Target, a PKD domain-containing protein from an unclassified Acidobacteriota bacterium: MVPTPTWTPTPTPTPTRTATPSILTASFAVSSAAPYVGGAVQFTDTSAGVPRSWQWTFGDGASSTDRNPTHAYALRGAYTVTLRVGNATTTSQAIRTITVGARARRHLRRR
Starting binder, a 74-residue minibinder: DDEEEEARRLYREFMRDLMRTQRSFMRIMRSMFEQNPNGNFSEQDLQFMREQMRAYLEDTADLFEEFFEDLAAQ

Predicted structure:
């Protein structure tokens, strides 16, 4: 017979350090807002609240559900990147533009 | 040997980049038509699609040009 352990800590309801209400506010950072074609961009979730899901669209028809994806654009142009985050009750969205330049010439890439 | 290996590397890199460029263009076009299955594109949508076609042609030309330059320098 396994007693209910009194030492399974009932979590002391307490660290009251700012248990922030789960107000979900989408936000993200990019490693470059002006990459060249073929240059990988790190997208990093910086959302407030406690997101449980991530949906990225990169503006070039690609998408990801990773929290912190990398993505490389294969065609120059301006793209609207969208992060949608969700939890059990709400969703939130953040949008940013990435401007992708032509692929660097070999000489420029290797200097 | 080393020269043959370099030529194969150049070809693989060129083909990879060319295919990525083509797939990106096709993915963008497919996404536009999926979002507008009735074909009722706005003027802004048509402008975006035109810009993407131009970018595709320019990026593709740049890839071919660089590949030929690399082959000549091999």
């Amino acid at each position: 017979m396994v007693p209910t352990p009194t030492w399974t800590p009932t979590p002391t309801p307490t660290p009251t350090r700012t248990a922030t209400p789960s107000i979900l506010t989408a936000s993200f950072a990019v490693s470059s807002a002006a990459p060249y074609v073929g240059g990988a961009v790190q997208f990093t979730d910086t959302s407030a609240g406690v997101p449980r899901s991530w949906q990225w669209t990169f503006g070039d028809g690609a998408s990801s559900t990773d929290r912190n994806p990398t993505h490389a654009y294969a065609l120059r142009g301006a793209y609207t990147v969208t992060l949608r985050v969700g939890n059990a009750t709400t969703t939130s969205q953040a949008i940013r533009t990435i401007t992708v330049g032509a692929r660097a010439r070999r000489h420029l890439r290797r200097r | 040997d080393d020269e043959e290996e370099e030529a194969r590397r150049l070809y693989r890199e060129f083909m990879r980049d060319l295919m990525r460029t083509q797939r990106s263009f096709m993915r963008i076009m497919r996404s536009m038509f999926e979002q507008n299955p009735n074909g009722n594109f706005s003027e802004q949508d048509l402008q975006f699609m035109r810009e993407q076609m131009r970018a595709y042609l320019e990026d593709t030309a740049d890839l071919f040009e660089e590949f030929f330059e690399d082959l000549a320098a091999q």

The site on the target was a mixed one. Its center was a short run with Ala74, Leu75 and Arg76 in a loop and Ala78 and Tyr79 on the strand that follows. To one side lay a loop containing Asp60, Gly61 and Ala62. To the other was the arginine-rich C-terminal tail, including Arg103, Arg105, Arg106 and Arg109. The binder met this surface with two helices. Helix 1 placed Phe25 on Leu75 and Arg27 against Asp60, while helix 2 brought a row of acidic residues, among them Asp59, Asp62 and Glu66, to the target's arginines. Mutations were tried on the best design so far, called the working design here. Both the structures and the verdicts on binding come from computation: models built each interface and a score judged it, and nothing was measured in a lab.

The first candidate carried three mutations: valine in place of Thr21, aspartate in place of Ala55 and tyrosine in place of Glu66. In the starting design, Thr21 hydrogen-bonded to the backbone of the target's Ala74, Ala55 sat against Leu75 and Arg76, and Glu66 formed a salt bridge with Arg103. On predicted binding, the advantage went to the working design, by a wide margin, so the starting design stayed in place. The model could not settle on a reliable placement for the variant. Removing a negative charge beside Arg103 may have hurt, but the three changes can't be separated.

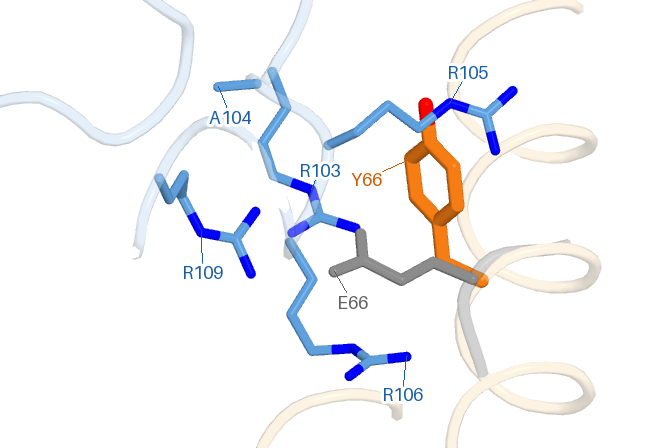
Tyrosine in place of Glu66, with the old side chain in gray, the new one in orange and target residues Arg103, Ala104, Arg105, Arg106 and Arg109 in blue. Throughout, dashed lines are the polar contacts of just the one model drawn; the text follows the consensus of the predictions, so the two can differ.

Next came isoleucine in place of Arg20 and leucine in place of Glu58. Arg20 only grazed the target's Ala74, while Glu58 made a salt bridge with Arg76. The predicted verdict on binding was favorable, a plain gain, and both mutations entered the working design. Ile20 still brushed Ala74, and Leu58 now lay against Arg76. An arginine side chain has a long greasy stretch as well as a charge, so leucine could plausibly rest on it, with Asp59 and Asp62 still nearby to answer the charge.

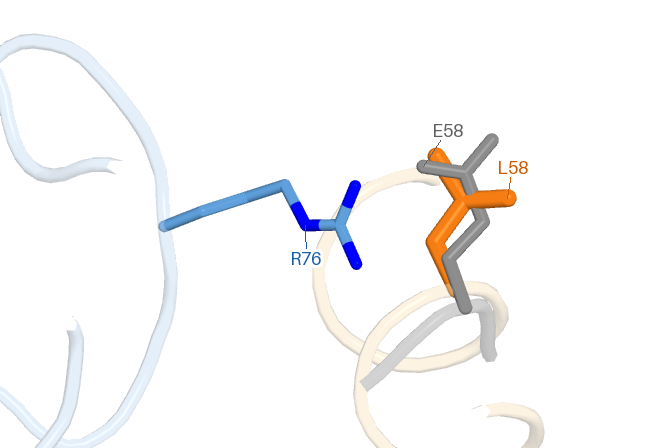
Leucine in place of Glu58, shown with the target's Arg76.

Two positions on helix 2 then changed together: glycine replaced Tyr56, and valine replaced Leu63. Tyr56 had covered the target's Leu75, and Leu63 had rested on Arg103. This pair was predicted to fall far short of the working design, which was kept. No dependable pose emerged. Glycine has no side chain to cover Leu75 and also tends to loosen helices, a likely part of the problem, though the share owed to valine is unknown.

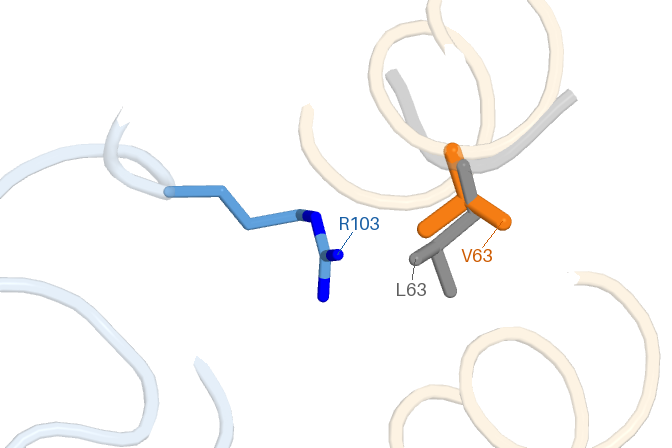
Valine in place of Leu63, near the target's Arg103.

Another candidate combined glutamate in place of Asp17, leucine in place of Phe25 and methionine in place of Ile28, all on helix 1. Asp17 held a salt bridge with the target's Arg103, Phe25 covered Leu75, and Ile28 sat against Asp60. According to the prediction, the trio made the binder neither better nor worse at holding the target, and it was not carried forward. Every one of those contacts survived. Each swap kept the general character of the residue it replaced, which probably explains the tie.

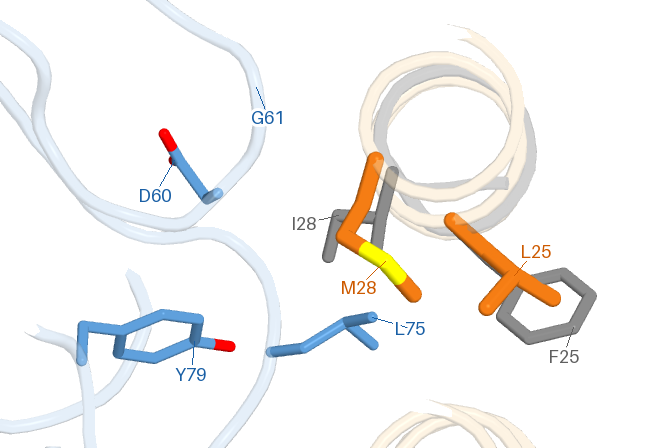
Methionine in place of Ile28 and leucine in place of Phe25, with the target's Asp60, Gly61, Leu75 and Tyr79.

Isoleucine in place of Thr21 was paired with aspartate in place of Glu51. By this stage Thr21 made only light contact with the target's Ala74 and Leu75, and Glu51 had no steady contact at all. Predicted affinity went up, a plain improvement, and both changes were kept. Ile21 grazed the same two residues. A greasier side chain may suit that nonpolar spot, but the contacts don't really account for the gain: the model also lost a salt bridge from Glu13 to Arg106 and the contacts of Tyr56 with Leu75 and Leu63 with Arg103.

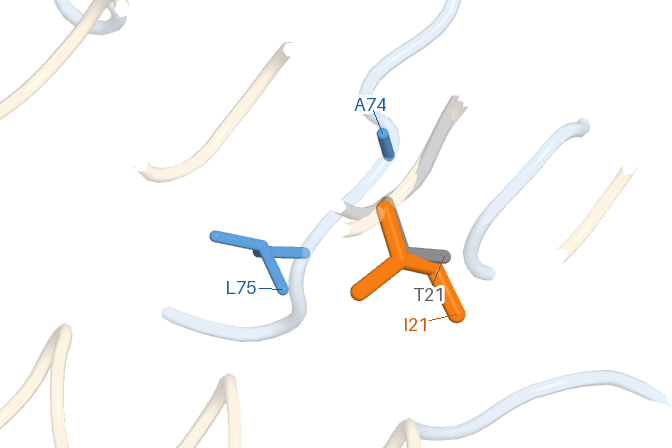
Isoleucine in place of Thr21, beside the target's Ala74 and Leu75.

A single mutation followed, asparagine in place of Asp70, near the end of helix 2. The aspartate made slight contact with the target's Arg106. Binding was predicted to stay put, and the working design kept its aspartate. Asn70 still touched Arg106 lightly and now reached His107 and Leu108 as well. With such a loose contact to begin with, giving up the charge here probably cost little.

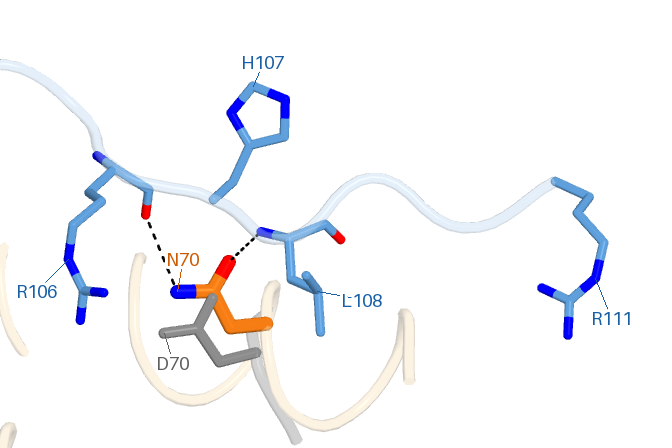
Asparagine in place of Asp70, with the target's Arg106, His107, Leu108 and Arg111.

The next set put isoleucine in place of Phe25, asparagine in place of Asp59 and lysine in place of Glu66. Phe25 covered the target's Leu75. Asp59 was busier: it lay against Leu75 and Arg76, formed a salt bridge with Arg76 and hydrogen-bonded to that residue's backbone. Glu66 bridged to Arg103 and Arg109. In the predicted comparison the working design came out far ahead and was retained. The variant had no trustworthy pose. Two negative charges facing arginines were gone, one replaced by a positive charge, so repulsion is a reasonable suspicion.

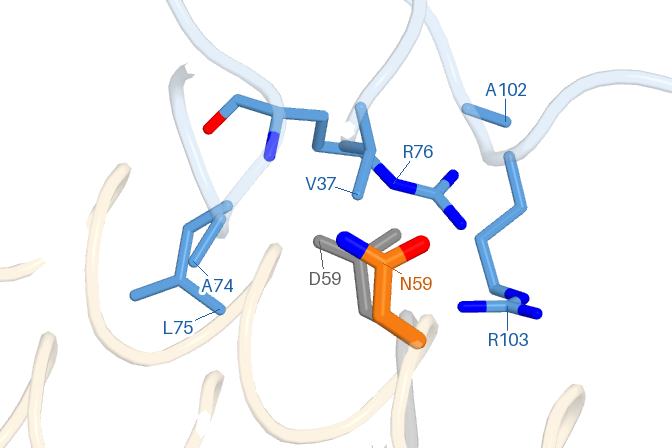
Asparagine in place of Asp59, with the target's Val37, Ala74, Leu75, Arg76, Ala102 and Arg103.

One candidate introduced two larger side chains, methionine in place of Ser24 and tyrosine in place of Asp70. Ser24 lightly touched the target's Ala74 and Leu75, and Asp70 lightly touched Arg106. The predicted verdict was strongly unfavorable, and neither change was adopted. Again the model gave no pose to rely on. Crowding by the bulkier residues is possible, but the pair leaves open which one did the damage.

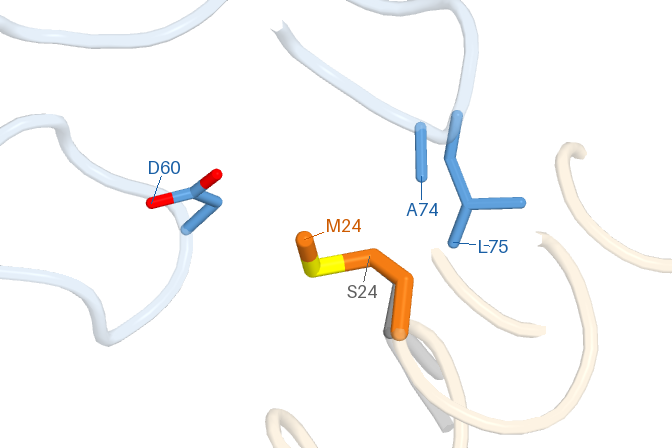
Methionine in place of Ser24, with the target's Asp60, Ala74 and Leu75.

Glutamine in place of Arg9 came together with tryptophan in place of Glu66. Arg9 brushed the target's Arg111, and Glu66 held salt bridges to Arg103 and Arg109. The double mutant was predicted to underperform the working design, a plain loss, and was dropped. Gln9 made no steady contact, whereas Trp66 spread over Arg103, Ala104 and Arg105. Glu13 and Asp70 also picked up salt bridges, to Arg109 and Arg105. An aromatic ring can rest on arginine, but it probably did not make up for the lost negative charge.

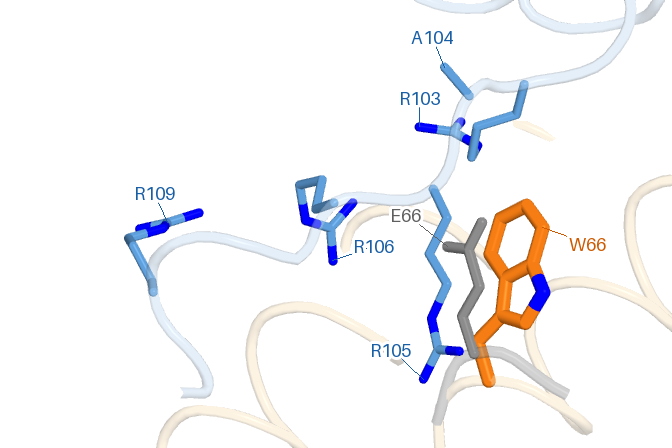
Tryptophan in place of Glu66, with the target's Arg103, Ala104, Arg105, Arg106 and Arg109.

Asparagine in place of Ser31 was then combined with tryptophan in place of Asp59. Ser31 barely met the target's Gly61, while Asp59 still had its salt bridge, backbone hydrogen bond and close packing at Arg76, along with its contact with Leu75. By prediction, the combination made the binder much worse at holding the target, so the working design was unchanged. No confident placement was found. Tryptophan is large and cannot supply aspartate's charge, which is the likelier trouble of the two.

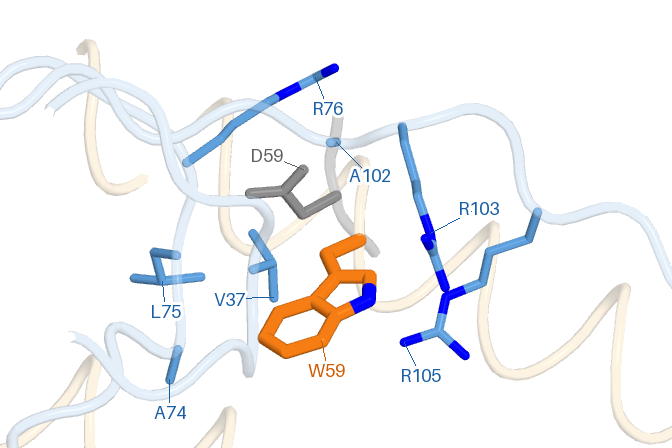
Tryptophan in place of Asp59, with the target's Val37, Ala74, Leu75, Arg76, Ala102, Arg103 and Arg105.

Arginine in place of Leu57 was tested alone. This helix 2 position had no steady contact with the target. Predicted affinity rose, a plain gain, and Arg57 joined the working design. The new side chain didn't reach the target either, though Ala55 regained its contact with Leu75. A charged residue is often more at home than leucine where a helix faces water, but the interface contacts alone don't explain the result.

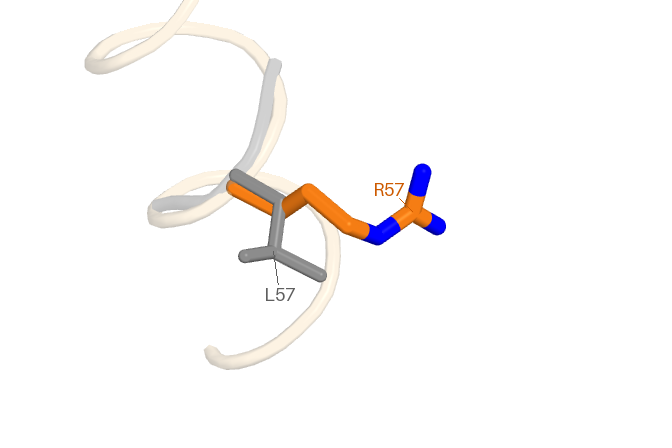
Arginine in place of Leu57, with no target residue close enough to be drawn.

Arginine was also tried in place of Met19 on helix 1, another position without steady contact with the target. What happened to predicted binding was essentially nothing, and Met19 was retained. Arg19 stayed clear of the target, while Tyr56 again covered Leu75. That extra contact brought no predicted advantage, and a side chain lying off the interface would be expected to matter little.

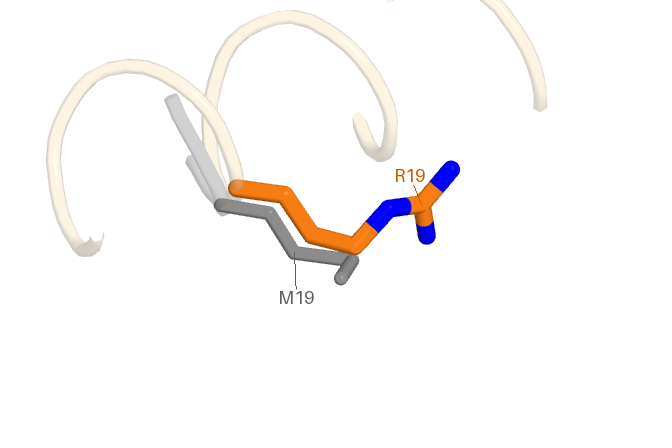
Arginine in place of Met19, with no target residue close enough to be drawn.

The next pairing was tryptophan in place of Ala55 and leucine in place of Glu66. Ala55 sat against the target's Leu75 and Arg76. Glu66 now formed salt bridges with Arg103, Arg106 and Arg109 and lay against Arg106. The prediction gave the working design a large advantage, and it stood. Trp55 kept only Arg76, Leu66 rested on Arg103 and Arg105, and Leu58 lost its contact with Arg76, although Tyr56 gained Leu75. Too much bulk at 55 and no charge at 66 are both plausible causes.

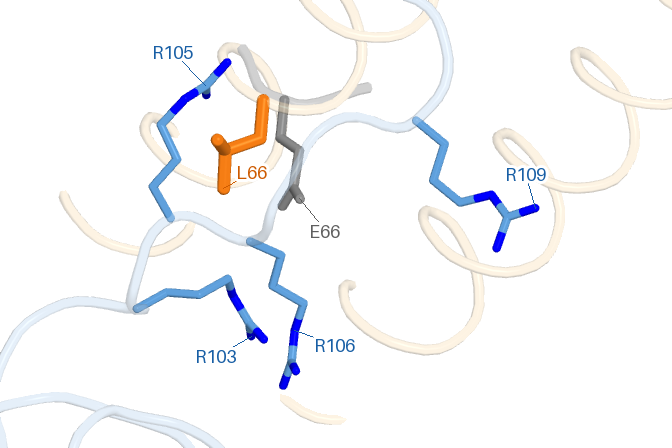
Leucine in place of Glu66, with the target's Arg103, Arg105, Arg106 and Arg109.

Three helix 2 mutations came next: glutamate in place of Asp45, isoleucine in place of Gln52 and tyrosine in place of Phe64. Only Gln52 had steady contact with the target, packing against Tyr79 and hydrogen-bonding to it. The computed verdict was favorable, a plain improvement, and all three were carried forward. Ile52 still packed on Tyr79 without the hydrogen bond, and Tyr56 returned to Leu75. A greasy side chain may suit the tyrosine's ring better than an amide does, though the other two changes could have contributed.

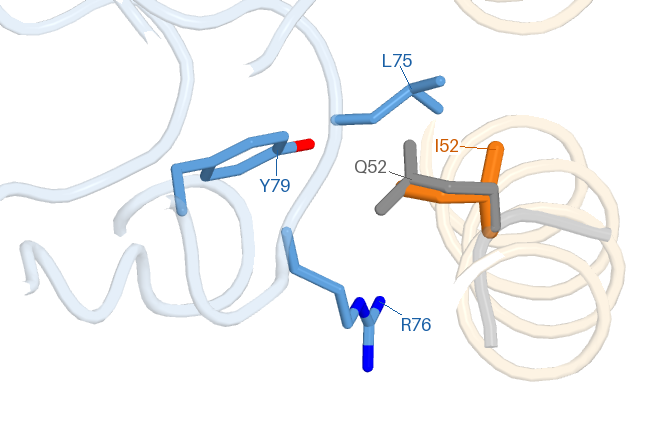
Isoleucine in place of Gln52, with the target's Leu75, Arg76 and Tyr79.

Glutamate in place of Leu63 was joined by tyrosine in place of Glu66. Leu63 made slight contact with the target's Arg103, and Glu66 had salt bridges to Arg103 and Arg106 while lying against the latter. The pair was predicted to do far worse than the working design and was set aside. The model lost confidence in the pose. Adding a negative charge at 63 did not rescue the loss of the one at 66, which suggests that position matters as well as total charge.

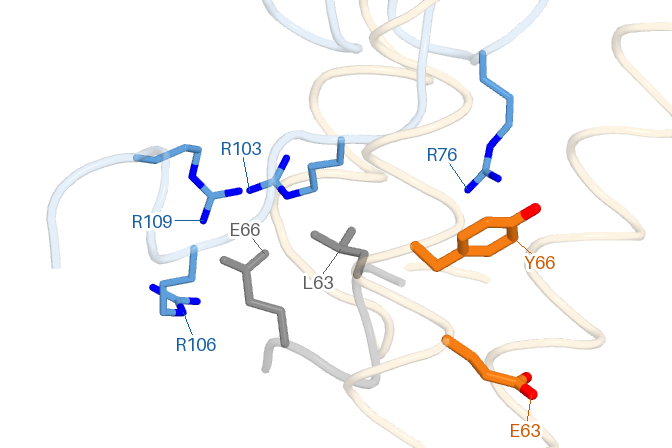
Tyrosine in place of Glu66 and glutamate in place of Leu63, with the target's Arg76, Arg103, Arg106 and Arg109.

Methionine in place of Ile52 revisited the residue packed on the target's Tyr79. According to the prediction, it left the binder holding the target about equally well, so Ile52 remained. Met52 also packed on Tyr79, while Tyr56 lost Leu75. Both side chains are nonpolar and of similar size, a likely reason for the tie.

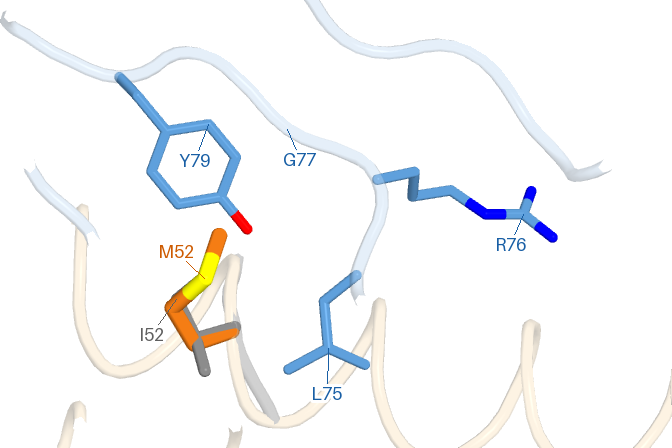
Methionine in place of Ile52, with the target's Leu75, Arg76, Gly77 and Tyr79.

Lysine in place of Asp59 tested that position by itself. The aspartate still packed on the target's Leu75 and Arg76, bridged to Arg76 and hydrogen-bonded to its backbone. Predicted affinity dropped sharply, and Asp59 stayed. No reliable pose remained. Lysine puts a positive charge where the target already has one, so repulsion probably replaced attraction.

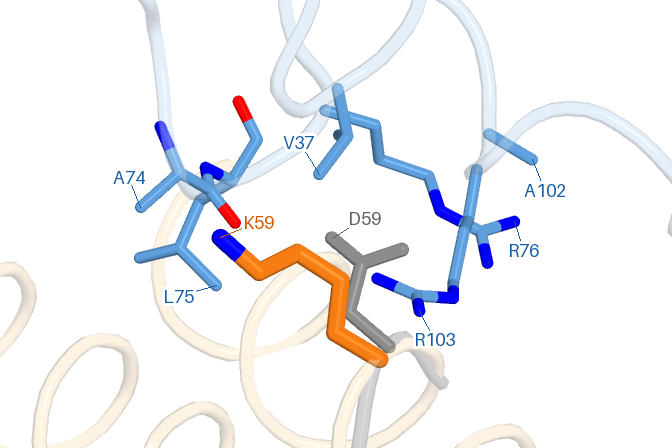
Lysine in place of Asp59, with the target's Val37, Ala74, Leu75, Arg76, Ala102 and Arg103.

The last candidate had leucine in place of Ile20, which just grazed the target's Ala74. Predicted binding held steady, and Ile20 was kept. Leu20 touched Ala74 just as lightly, though Tyr56 again let go of Leu75. Exchanging one greasy residue for another of the same size at the interface's edge would be expected to change little.

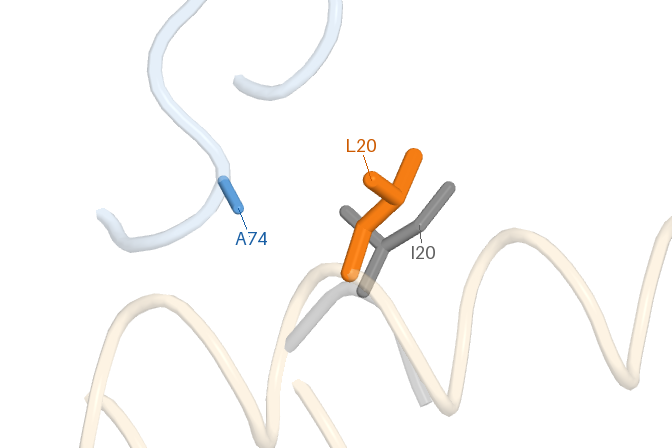
Leucine in place of Ile20, near the target's Ala74.

The overall best was therefore the working design as it stood after isoleucine replaced Gln52, alongside the changes at 45 and 64. It was predicted to bind far better than the starting design, with a confidently modelled interface.

Final binder: DDEEEEARRLYREFMRDLMIIQRSFMRIMRSMFEQNPNGNFSEQELQFMRDIMRAYRLDTADLYEEFFEDLAAQ

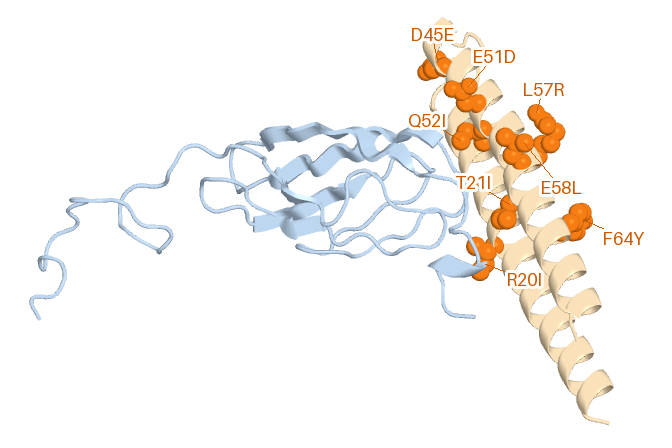
The whole final complex, with the target in pale blue, the binder in pale orange and the side chains that differ from the start as orange spheres.

What does this target want from a binder? Above all, the predictions favor negative charge facing its arginines. Asp59, against Arg76, has the clearest case: lysine alone was predicted to be very damaging, and the sets containing asparagine or tryptophan there also fell far behind. Glu66, facing Arg103 and Arg106, looks similar, since every set that replaced it lost ground, but it was never changed alone. Not every acid is equally precious. Asp70 could become asparagine at no predicted cost, and Glu58 gave way to leucine within an improved pair.

The middle of the site favors nonpolar contact. Position 52 suits isoleucine or methionine against Tyr79, and position 25 appears to accept phenylalanine or leucine over Leu75. Ala55 is best left small and uncharged, and Tyr56 best kept off glycine, although both lessons come from combined changes. On helix 1, keeping Arg27 opposite Asp60 is sensible chemistry, but it was never tested. Away from the contacts, arginine at 57 was predicted to help for reasons the interface doesn't show. The things to avoid are positive charge facing the arginines, and bulky replacements for the acids that hold them.